# Redesigning a minibinder for a Dyadobacter PepSY-like protein

The target was the putative beta-lactamase-inhibitor-like PepSY-like domain-containing protein from Dyadobacter.

Target sequence: MKKIIFLAGSLFYSAMAFAQEIHKDEVPSIVLNNFKQKFPKAMDVEWELKNQLYKVEFEIGRKDHEAWINSTGGIVKHKQDITASELPGEVAASISKSYKGYRIDDVEKIESNKKFSYKVELKTLSKEQEVIFDQSGKLVETY

Starting binder: QNDANLTPEERLFARMMRMMARQGGQMTVQEALQQFSPDERDQLLAMMQDDDEMARYARRMAAQ

Backbone model:
């Protein structure tokens, strides 16, 4: 047991090796051009590189965005802050049904593998809960 | 090691971790990534660069 926990912890740590912040001049043209085409209003842009994947953090209309772009310019993952009113109706309905008494504190829209999901922070006076829904309002078991 | 409650990305990451553990720590992350398809490598790298995802995974493993 202790040897397995030590090995798993050591391997997990090696996977957590920090990404390197990089200058936009170090971003390949295909990556940068696709980013600018997809997000023409991006401001406060910051780039990181880990292995061959480019992560970019930026703002549009004072809302935070993150995107992960591969070396061929394909967007692998995109996260953005959205308002509760922007939730799909099915997600809002699921929250009303399953989380009575909670208010929606924060919402993040996630696009990955060409699918959308919604990470929702829910609060009462005494409780906090983070839940993820797919766009049909089905709870994704990620907790 | 119950994968039923993991996201698809977490399941990929768990597969990579199991692969590396079978090699006794002799396989690097970069070497392990070569055993996955390009799309799977992209997903694994995106997860490893996502602090929220890595923290959530660590909490789930600690709860088991």
């Amino acid at each position: 047991m202790k040897k397995i926990i030590f090995l798993a912890g050591s391997l997990f740590y090696s996977a957590m090796a920090f990404a390197q912040e990089i200058h936009k001049d170090e971003v390949p043209s295909i990556v940068l051009n696709n980013f600018k085409q997809k997000f023409p209003k991006a401001m406060d842009v910051e780039w990181e590189l880990k292995n061959q994947l480019y992560k970019v953090e930026f703002e549009i209309g004072r809302k935070d965005h993150e995107a992960w772009i591969n070396s061929t310019g394909g967007i692998v993952k995109h996260k953005q802050d959205i308002t509760a009113s922007e939730l799909p109706g099915e997600v809002a309905a699921s929250i009303s049904k399953s989380y009575k008494g909670y208010r929606i504190d924060d919402v993040e829209k996630i696009e990955s593998n060409k699918k959308f999901s919604y990470k929702v922070e829910l609060k009462t006076l005494s409780k906090e809960q983070e839940v993820i829904f797919d766009q049909s309002g089905k709870l994704v078991e990620t907790y | 090691q119950n994968d039923a409650n993991l996201t698809p990305e977490e399941r990929l990451f768990a597969r990579m971790m199991r692969m590396m553990a079978r090699q006794g720590g002799q396989m690097t992350v970069q070497e392990a990534l070569q055993q996955f398809s390009p799309d799977e490598r992209d997903q694994l790298l995106a997860m490893m660069q996502d602090d929220d995802e890595m923290a959530r995974y660590a909490r789930r493993m600690a709860a088991q």

All structures and binding effects described here were computed, not measured.

## Step 1: alanine 46 to valine, glutamine 49 to tryptophan

In the binder's third helix, Ala46 rested on target Trp68, and Gln49 on target Lys50 and Trp68. The double mutant was predicted to bind more avidly than the starting design and became the current lead.

The pose shifted. Val46 additionally reached target Val76 and Lys77, while Trp49 spread across target Ala19, Glu48, Leu49, Lys50, Leu53, Lys55 and Trp68. Larger nonpolar side chains probably covered the target's strands better, though neither change was tested alone.

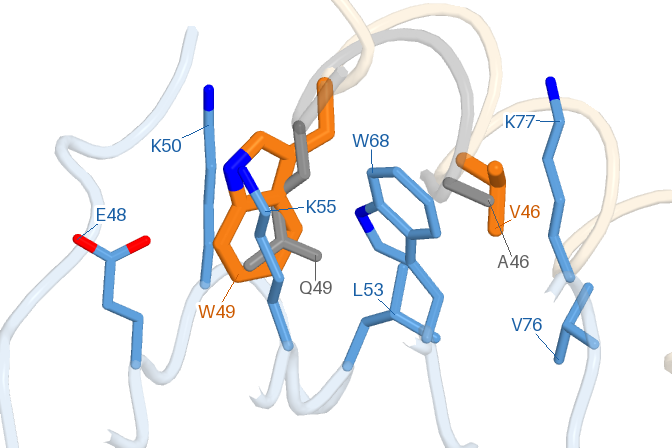
Binder changes alanine 46 to valine and glutamine 49 to tryptophan (old gray, new orange), with target residues including Lys50, Trp68 and Val76 (blue). Only one of the repeated predictions is pictured each time, with dashes for its possible hydrogen bonds; the text follows the consensus of the predictions, so the two can differ.

## Step 2: threonine 7 to lysine

Binder loop residue Thr7 grazed target Glu141. Lysine likely made the binder neither tighter nor looser than the current lead and was not kept. It formed a salt bridge with Glu141, perhaps too exposed to water to help.

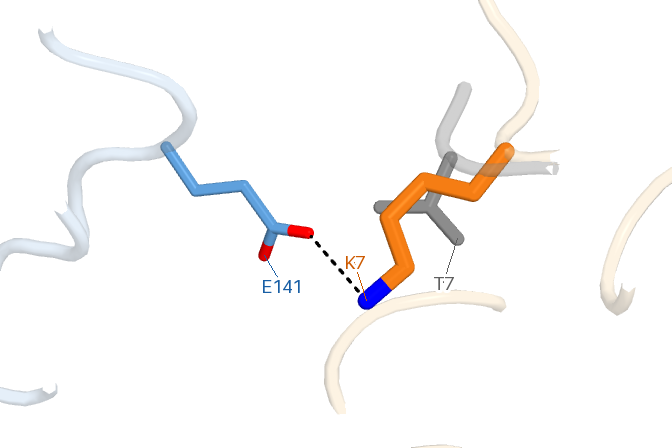
Threonine 7 to lysine, beside target Glu141.

## Step 3: alanine 14 to arginine, glutamine 43 to leucine

Binder Ala14, in the first helix, had no lasting contact; Gln43, in the third, hydrogen-bonded to target Asn113. With these changes, predicted affinity was preserved, and the lead stood. Arg14 found no partner, while Leu43 lay against Asn113, apparently an even trade for the hydrogen bond.

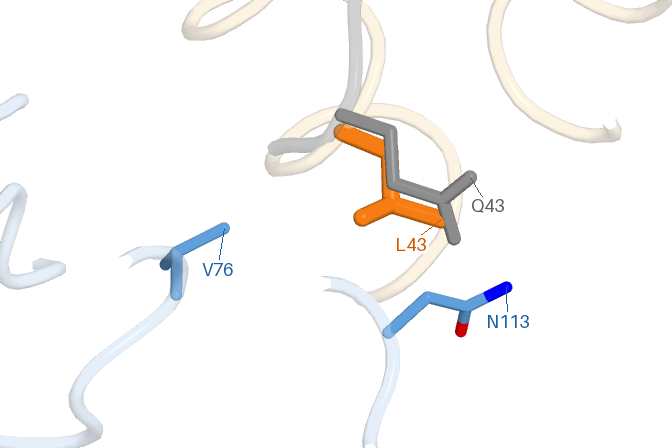
Glutamine 43 to leucine, with target Val76 and Asn113.

## Step 4: glutamate 53 to arginine, alanine 62 to arginine

In the binder's fourth helix, Glu53 formed a salt bridge with target Lys77, and Ala62 had no stable partner. The variant's modelled interaction lost strength against the current lead, so it was dropped.

Arg53 bonded to target Glu141 and Tyr143 but brought positive charge beside Lys77, and binder Asp52 lost its bridge to target Lys79. Those costs may have dominated, although Arg62, skimming target Lys2, could have contributed.

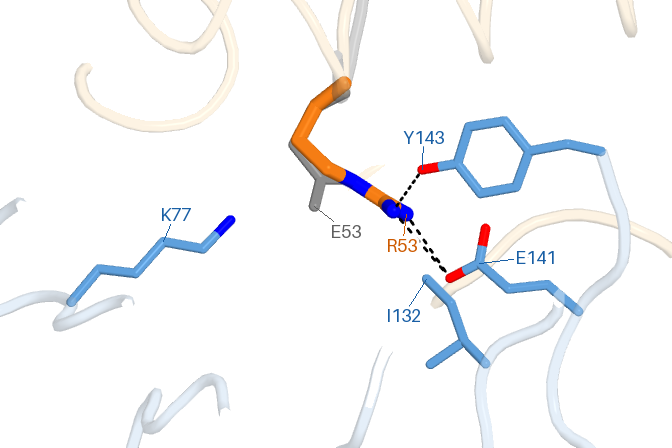
Glutamate 53 to arginine, with target Lys77, Glu141 and Tyr143.

## Step 5: aspartate 50 to serine, methionine 54 to valine

Binder loop residue Asp50 touched target Trp68 and paired with target Lys77 and Lys79; binder Met54 had no consistent contact. For predicted binding, the changes were harmful, and both were discarded.

Ser50 only brushed target Tyr13, which Val54 leaned on, and binder Asp52 also lost its salt bridges. Uncoupling these aspartates from the target's lysines was the likely cost.

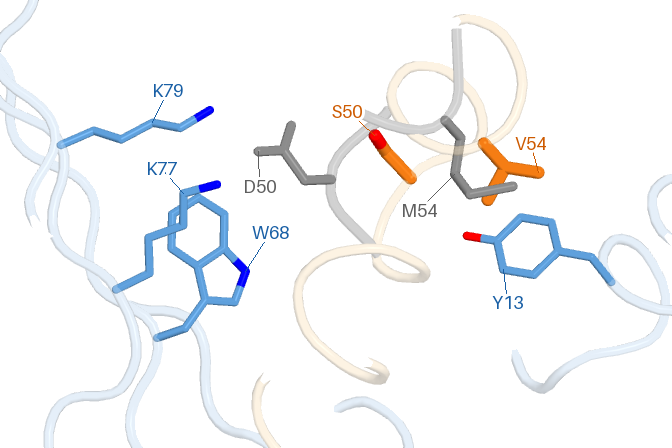
Aspartate 50 to serine and methionine 54 to valine, with target Tyr13, Trp68, Lys77 and Lys79.

## Step 6: tryptophan 49 to arginine

Binder Trp49 covered the target patch around Lys50, Leu53 and Trp68. The mutant was expected to bind far less avidly than the current lead, so tryptophan stayed. Arg49 gained a salt bridge to target Glu48 but lost target Leu49 and Trp68, suggesting that a charge pair could not replace the broad aromatic ring.

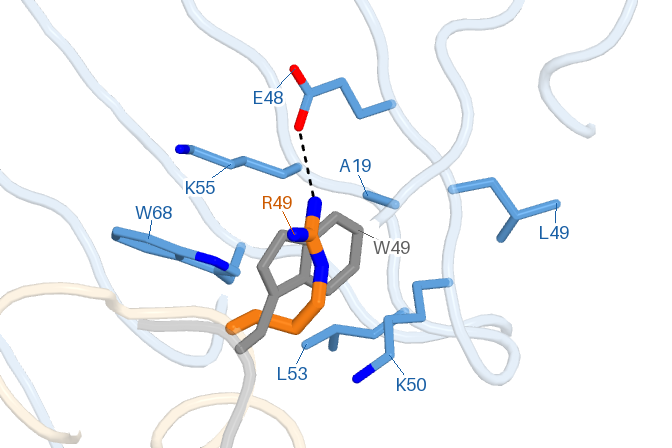
Tryptophan 49 to arginine, with target Glu48, Leu49 and Trp68.

## Step 7: glutamate 10 to glutamine

Glu10, in the binder's first helix, sat near the similarly negative target Glu141. Glutamine likely made the binder tighter, and this variant became the lead. Gln10 hydrogen-bonded to Glu141, so a neutral amide of similar size presumably turned repulsion into attraction.

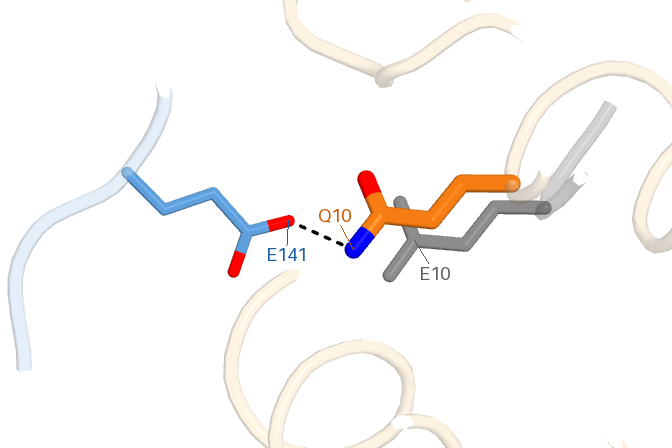
Glutamate 10 to glutamine, beside target Glu141.

## Step 8: valine 46 to arginine, arginine 59 to isoleucine

Binder Val46 nestled among target Leu53, Trp68, Val76 and Lys77, while binder Arg59 lay on target Tyr143. With both changes, computed affinity fell sharply, and neither was kept.

No reliable pose emerged, so contacts could not explain the result. A long, positive side chain at 46 plausibly fitted poorly on a largely nonpolar patch bordered by lysine.

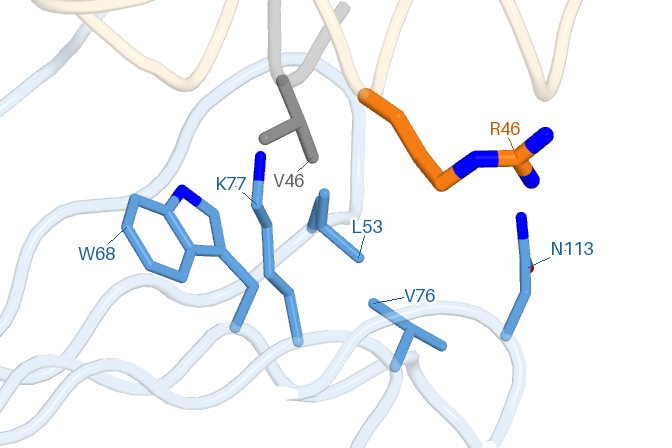
Valine 46 to arginine, with target Leu53, Trp68, Val76 and Lys77.

## Step 9: methionine 48 to histidine, aspartate 52 to lysine

Binder Met48 touched target Phe12 and Met16; binder Asp52 bridged target Lys79 and Lys119, near target Glu108. The modelled interaction lost much of its strength against the current lead, which stayed.

His48 retained methionine's contacts and added target Tyr13, whereas Lys52 lost the bridges and faced the positive Lys119. Charge reversal therefore seemed the likelier cause.

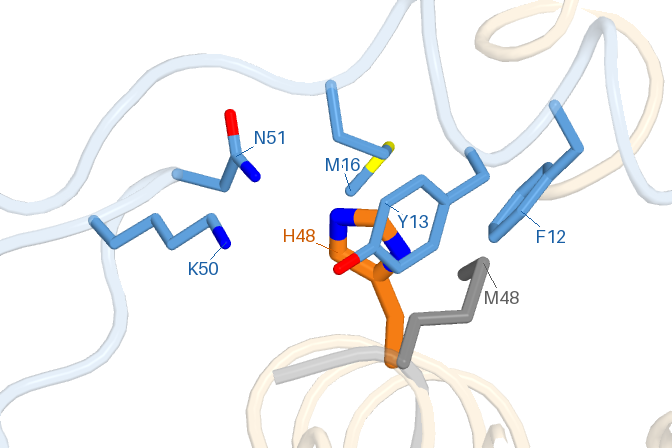
Methionine 48 to histidine, with target Phe12, Tyr13 and Met16.

## Step 10: leucine 45 to glutamine, glutamate 53 to alanine

Binder Leu45 lay against target Asn51, and binder Glu53 paired with target Lys77. For predicted binding, the changes were beneficial, and both entered the lead.

Gln45 settled on target Leu53. Ala53 scarcely reached Lys77, which paired with binder Glu9 instead. That replacement bridge may have offset the lost one, but neither change could be credited alone.

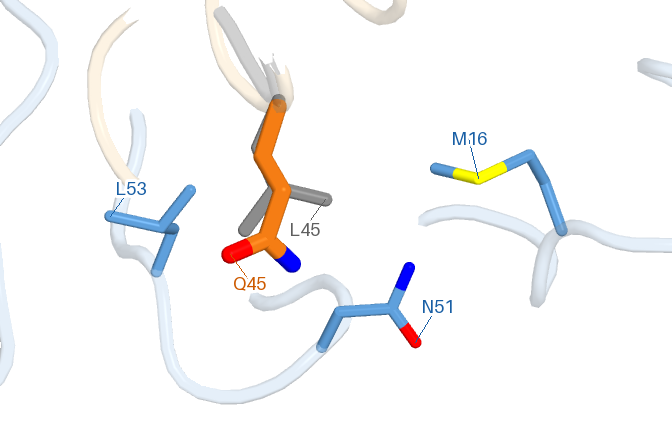
Leucine 45 to glutamine, with target Met16, Asn51 and Leu53.

## Step 11: phenylalanine 13 to proline, aspartate 50 to glutamate

Binder Phe13 had no persistent contact, while binder Asp50 engaged target Trp68, Lys77 and Lys79. The mutant was predicted to bind far less avidly than the current lead and was set aside.

Glu50 kept those partners and Pro13 found none, but the binder moved, losing contacts made by its Thr7, Glu9 and Gln45. Proline may have distorted the first helix, or the longer glutamate displaced the binder.

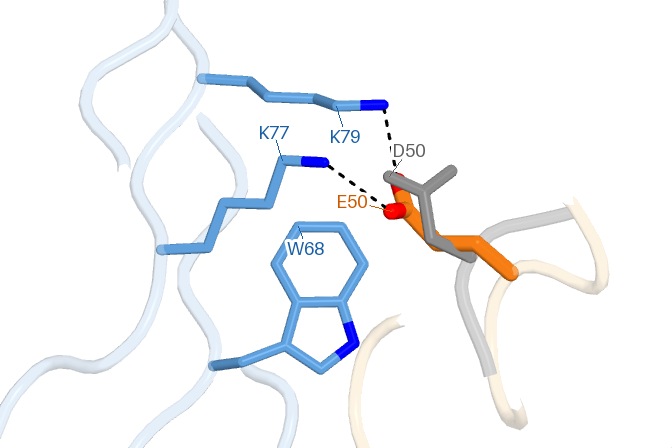
Aspartate 50 to glutamate, with target Trp68, Lys77 and Lys79.

## Step 12: tryptophan 49 to methionine, alanine 58 to arginine

Binder Trp49 spanned the target's strands and reached its Ala19; binder Ala58 had no regular partner. The changes likely made the binder looser than the current lead and were dropped. Arg58 remained unengaged, and Met49 kept much of the patch but lost target Ala19 and Leu49, probably because it was slimmer than tryptophan.

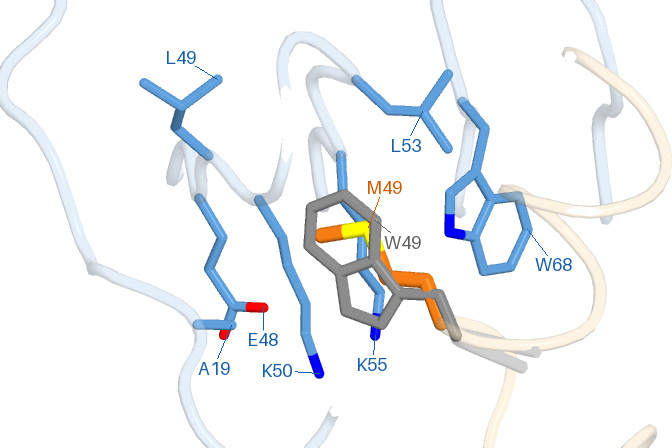
Tryptophan 49 to methionine, with target Ala19, Leu49 and Trp68.

## Step 13: glutamine 43 to leucine

Binder Gln43 now only skimmed target Val76 and Asn113. With leucine there, computed affinity was preserved, and the lead was unchanged. Leu43 again rested on Asn113, a polar loop residue that presumably offered little hydrophobic reward.

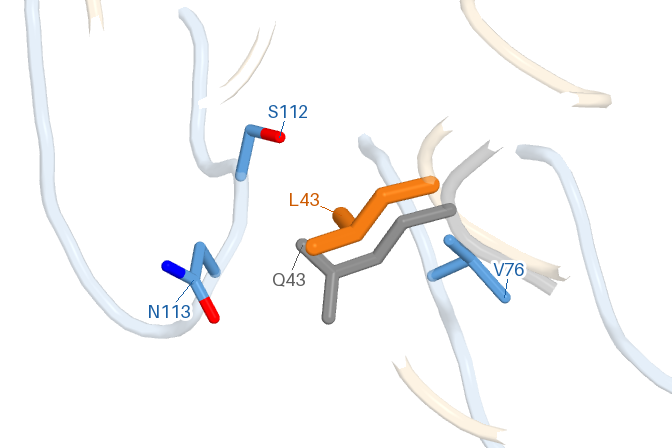
Glutamine 43 to leucine, with target Val76, Ser112 and Asn113.

## Step 14: alanine 53 to glutamine

Binder Ala53 lightly touched target Lys77. The variant's predicted interaction lost strength against the current lead, so alanine stayed.

Gln53 made no better contact, while binder Glu9 lost target Lys77 and binder Gln45 lost target Leu53. Together with the glutamate and arginine results, this suggested that a small residue suited position 53.

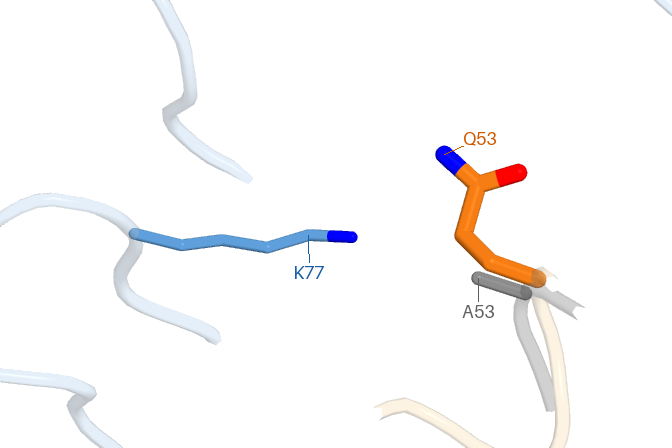
Alanine 53 to glutamine, beside target Lys77.

## Step 15: glutamate 9 to aspartate, valine 46 to arginine

Binder Glu9 paired with target Lys77, and binder Val46 sat against target Trp68, Val76 and Lys77. For modelled binding, the changes were very harmful, and both were discarded.

The binder could not be placed with confidence. Sharing this outcome with step 8 made Arg46 the main suspect, though it was never tested alone.

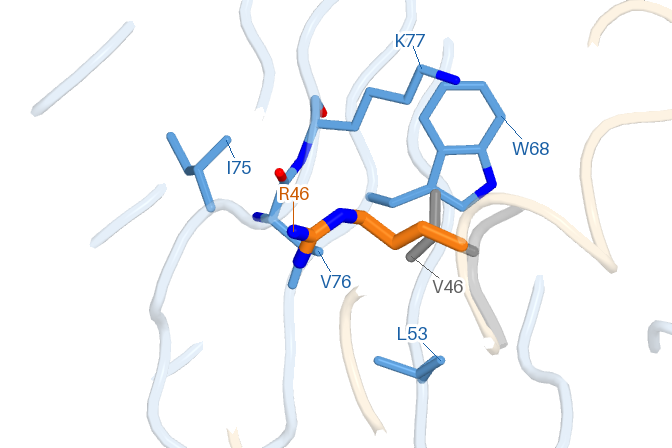
Valine 46 to arginine, overlaid on the earlier design's pose, with target Trp68, Val76 and Lys77.

## Step 16: glutamine 43 to methionine, methionine 48 to valine

Binder Gln43 grazed target Val76 and Asn113, and binder Met48 by now had no lasting contact. The mutant was expected to bind less avidly than the current lead and was not kept.

Met43 stayed peripheral, and Val48 gained target Phe12, Tyr13 and Met16. These contacts did not explain the decline.

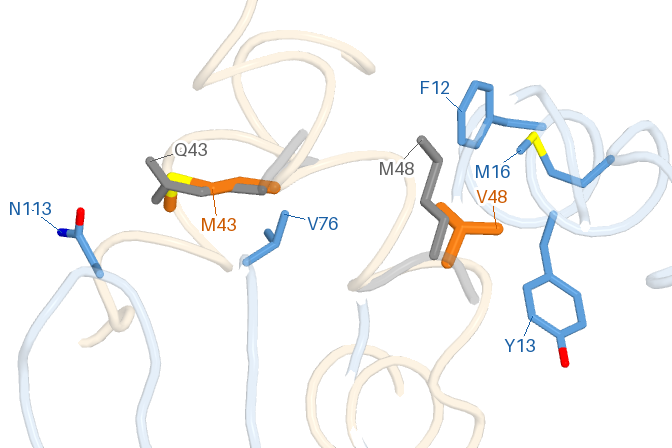
Glutamine 43 to methionine and methionine 48 to valine, with target Phe12, Tyr13, Met16, Val76 and Asn113.

## Step 17: aspartate 42 to histidine

Asp42, in the binder's third helix, hydrogen-bonded to target Asn70 and touched target Val76. Histidine likely made the binder far looser than the current lead, so aspartate stayed.

His42 lost the bond and hardly reached Val76, and the binder shifted. The compact carboxylate had probably anchored this part of the helix.

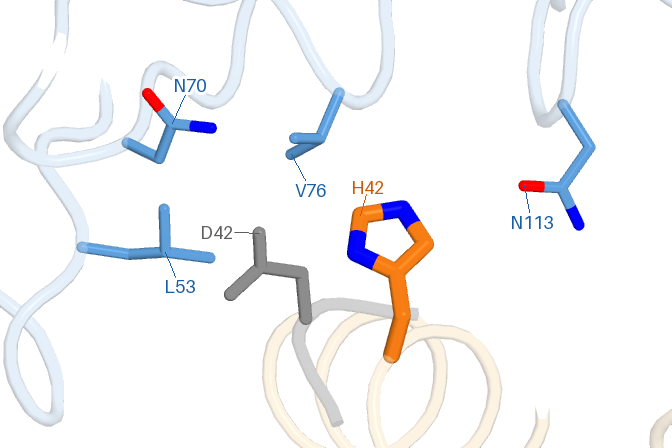
Aspartate 42 to histidine, with target Asn70 and Val76.

## Step 18: glutamine 43 to glutamate, arginine 56 to methionine

Binder Gln43 brushed target Val76 and Asn113. Binder Arg56, although near target lysines, touched target Ile132, paired with target Glu141 and hydrogen-bonded to target Tyr143. The variant's computed interaction lost strength against the current lead, which was retained.

In an altered pose, Glu43 remained marginal, and Met56 kept Ile132 and Tyr143 but lacked the salt bridge. That bridge may have been worth more than relief from the lysines' repulsion.

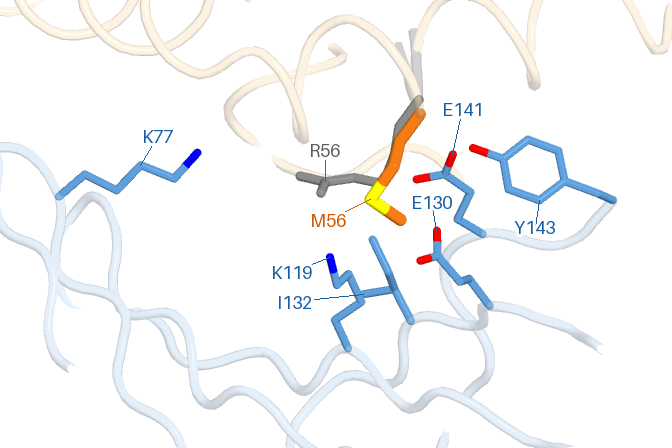
Arginine 56 to methionine, with target Lys119, Ile132, Glu141 and Tyr143.

## The resulting design

The best design was the lead from step 10, predicted to bind far better than the start. It carried glutamate 10 to glutamine, leucine 45 to glutamine, alanine 46 to valine, glutamine 49 to tryptophan and glutamate 53 to alanine.

Final binder: QNDANLTPEQRLFARMMRMMARQGGQMTVQEALQQFSPDERDQLQVMMWDDDAMARYARRMAAQ

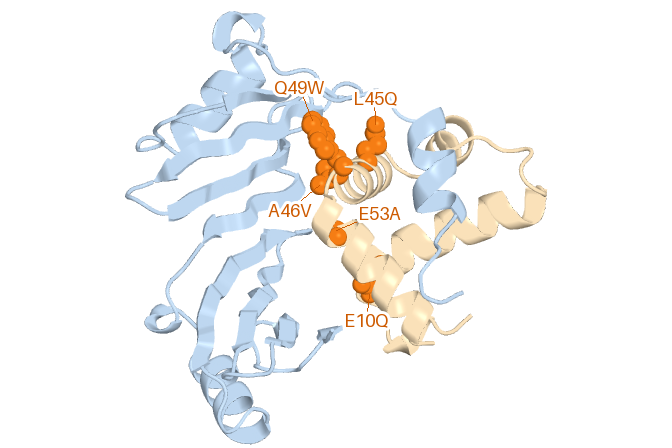
The final complex, with the target pale blue, the binder pale orange and the changed side chains as orange spheres.

## What this target wants from a binder

The predictions favored nonpolar cover for the strands around target Trp68: a broad aromatic at binder position 49 and a compact valine at 46. Around that core, they favored binder aspartates at 42, for target Asn70, and at 50 and 52, for target Lys77, Lys79 and Lys119. Target Glu141 was best met by binder Gln10 and Arg56. Binder position 53 did best when small, while 43 accepted glutamine or leucine.

The predictions argued against arginine or methionine at binder position 49, histidine at 42 and glutamate at 10. Less certainly, because the changes came in pairs, they also disfavored positive charge at 46, 52 or 53, any replacement tried at 50, and proline in the first helix.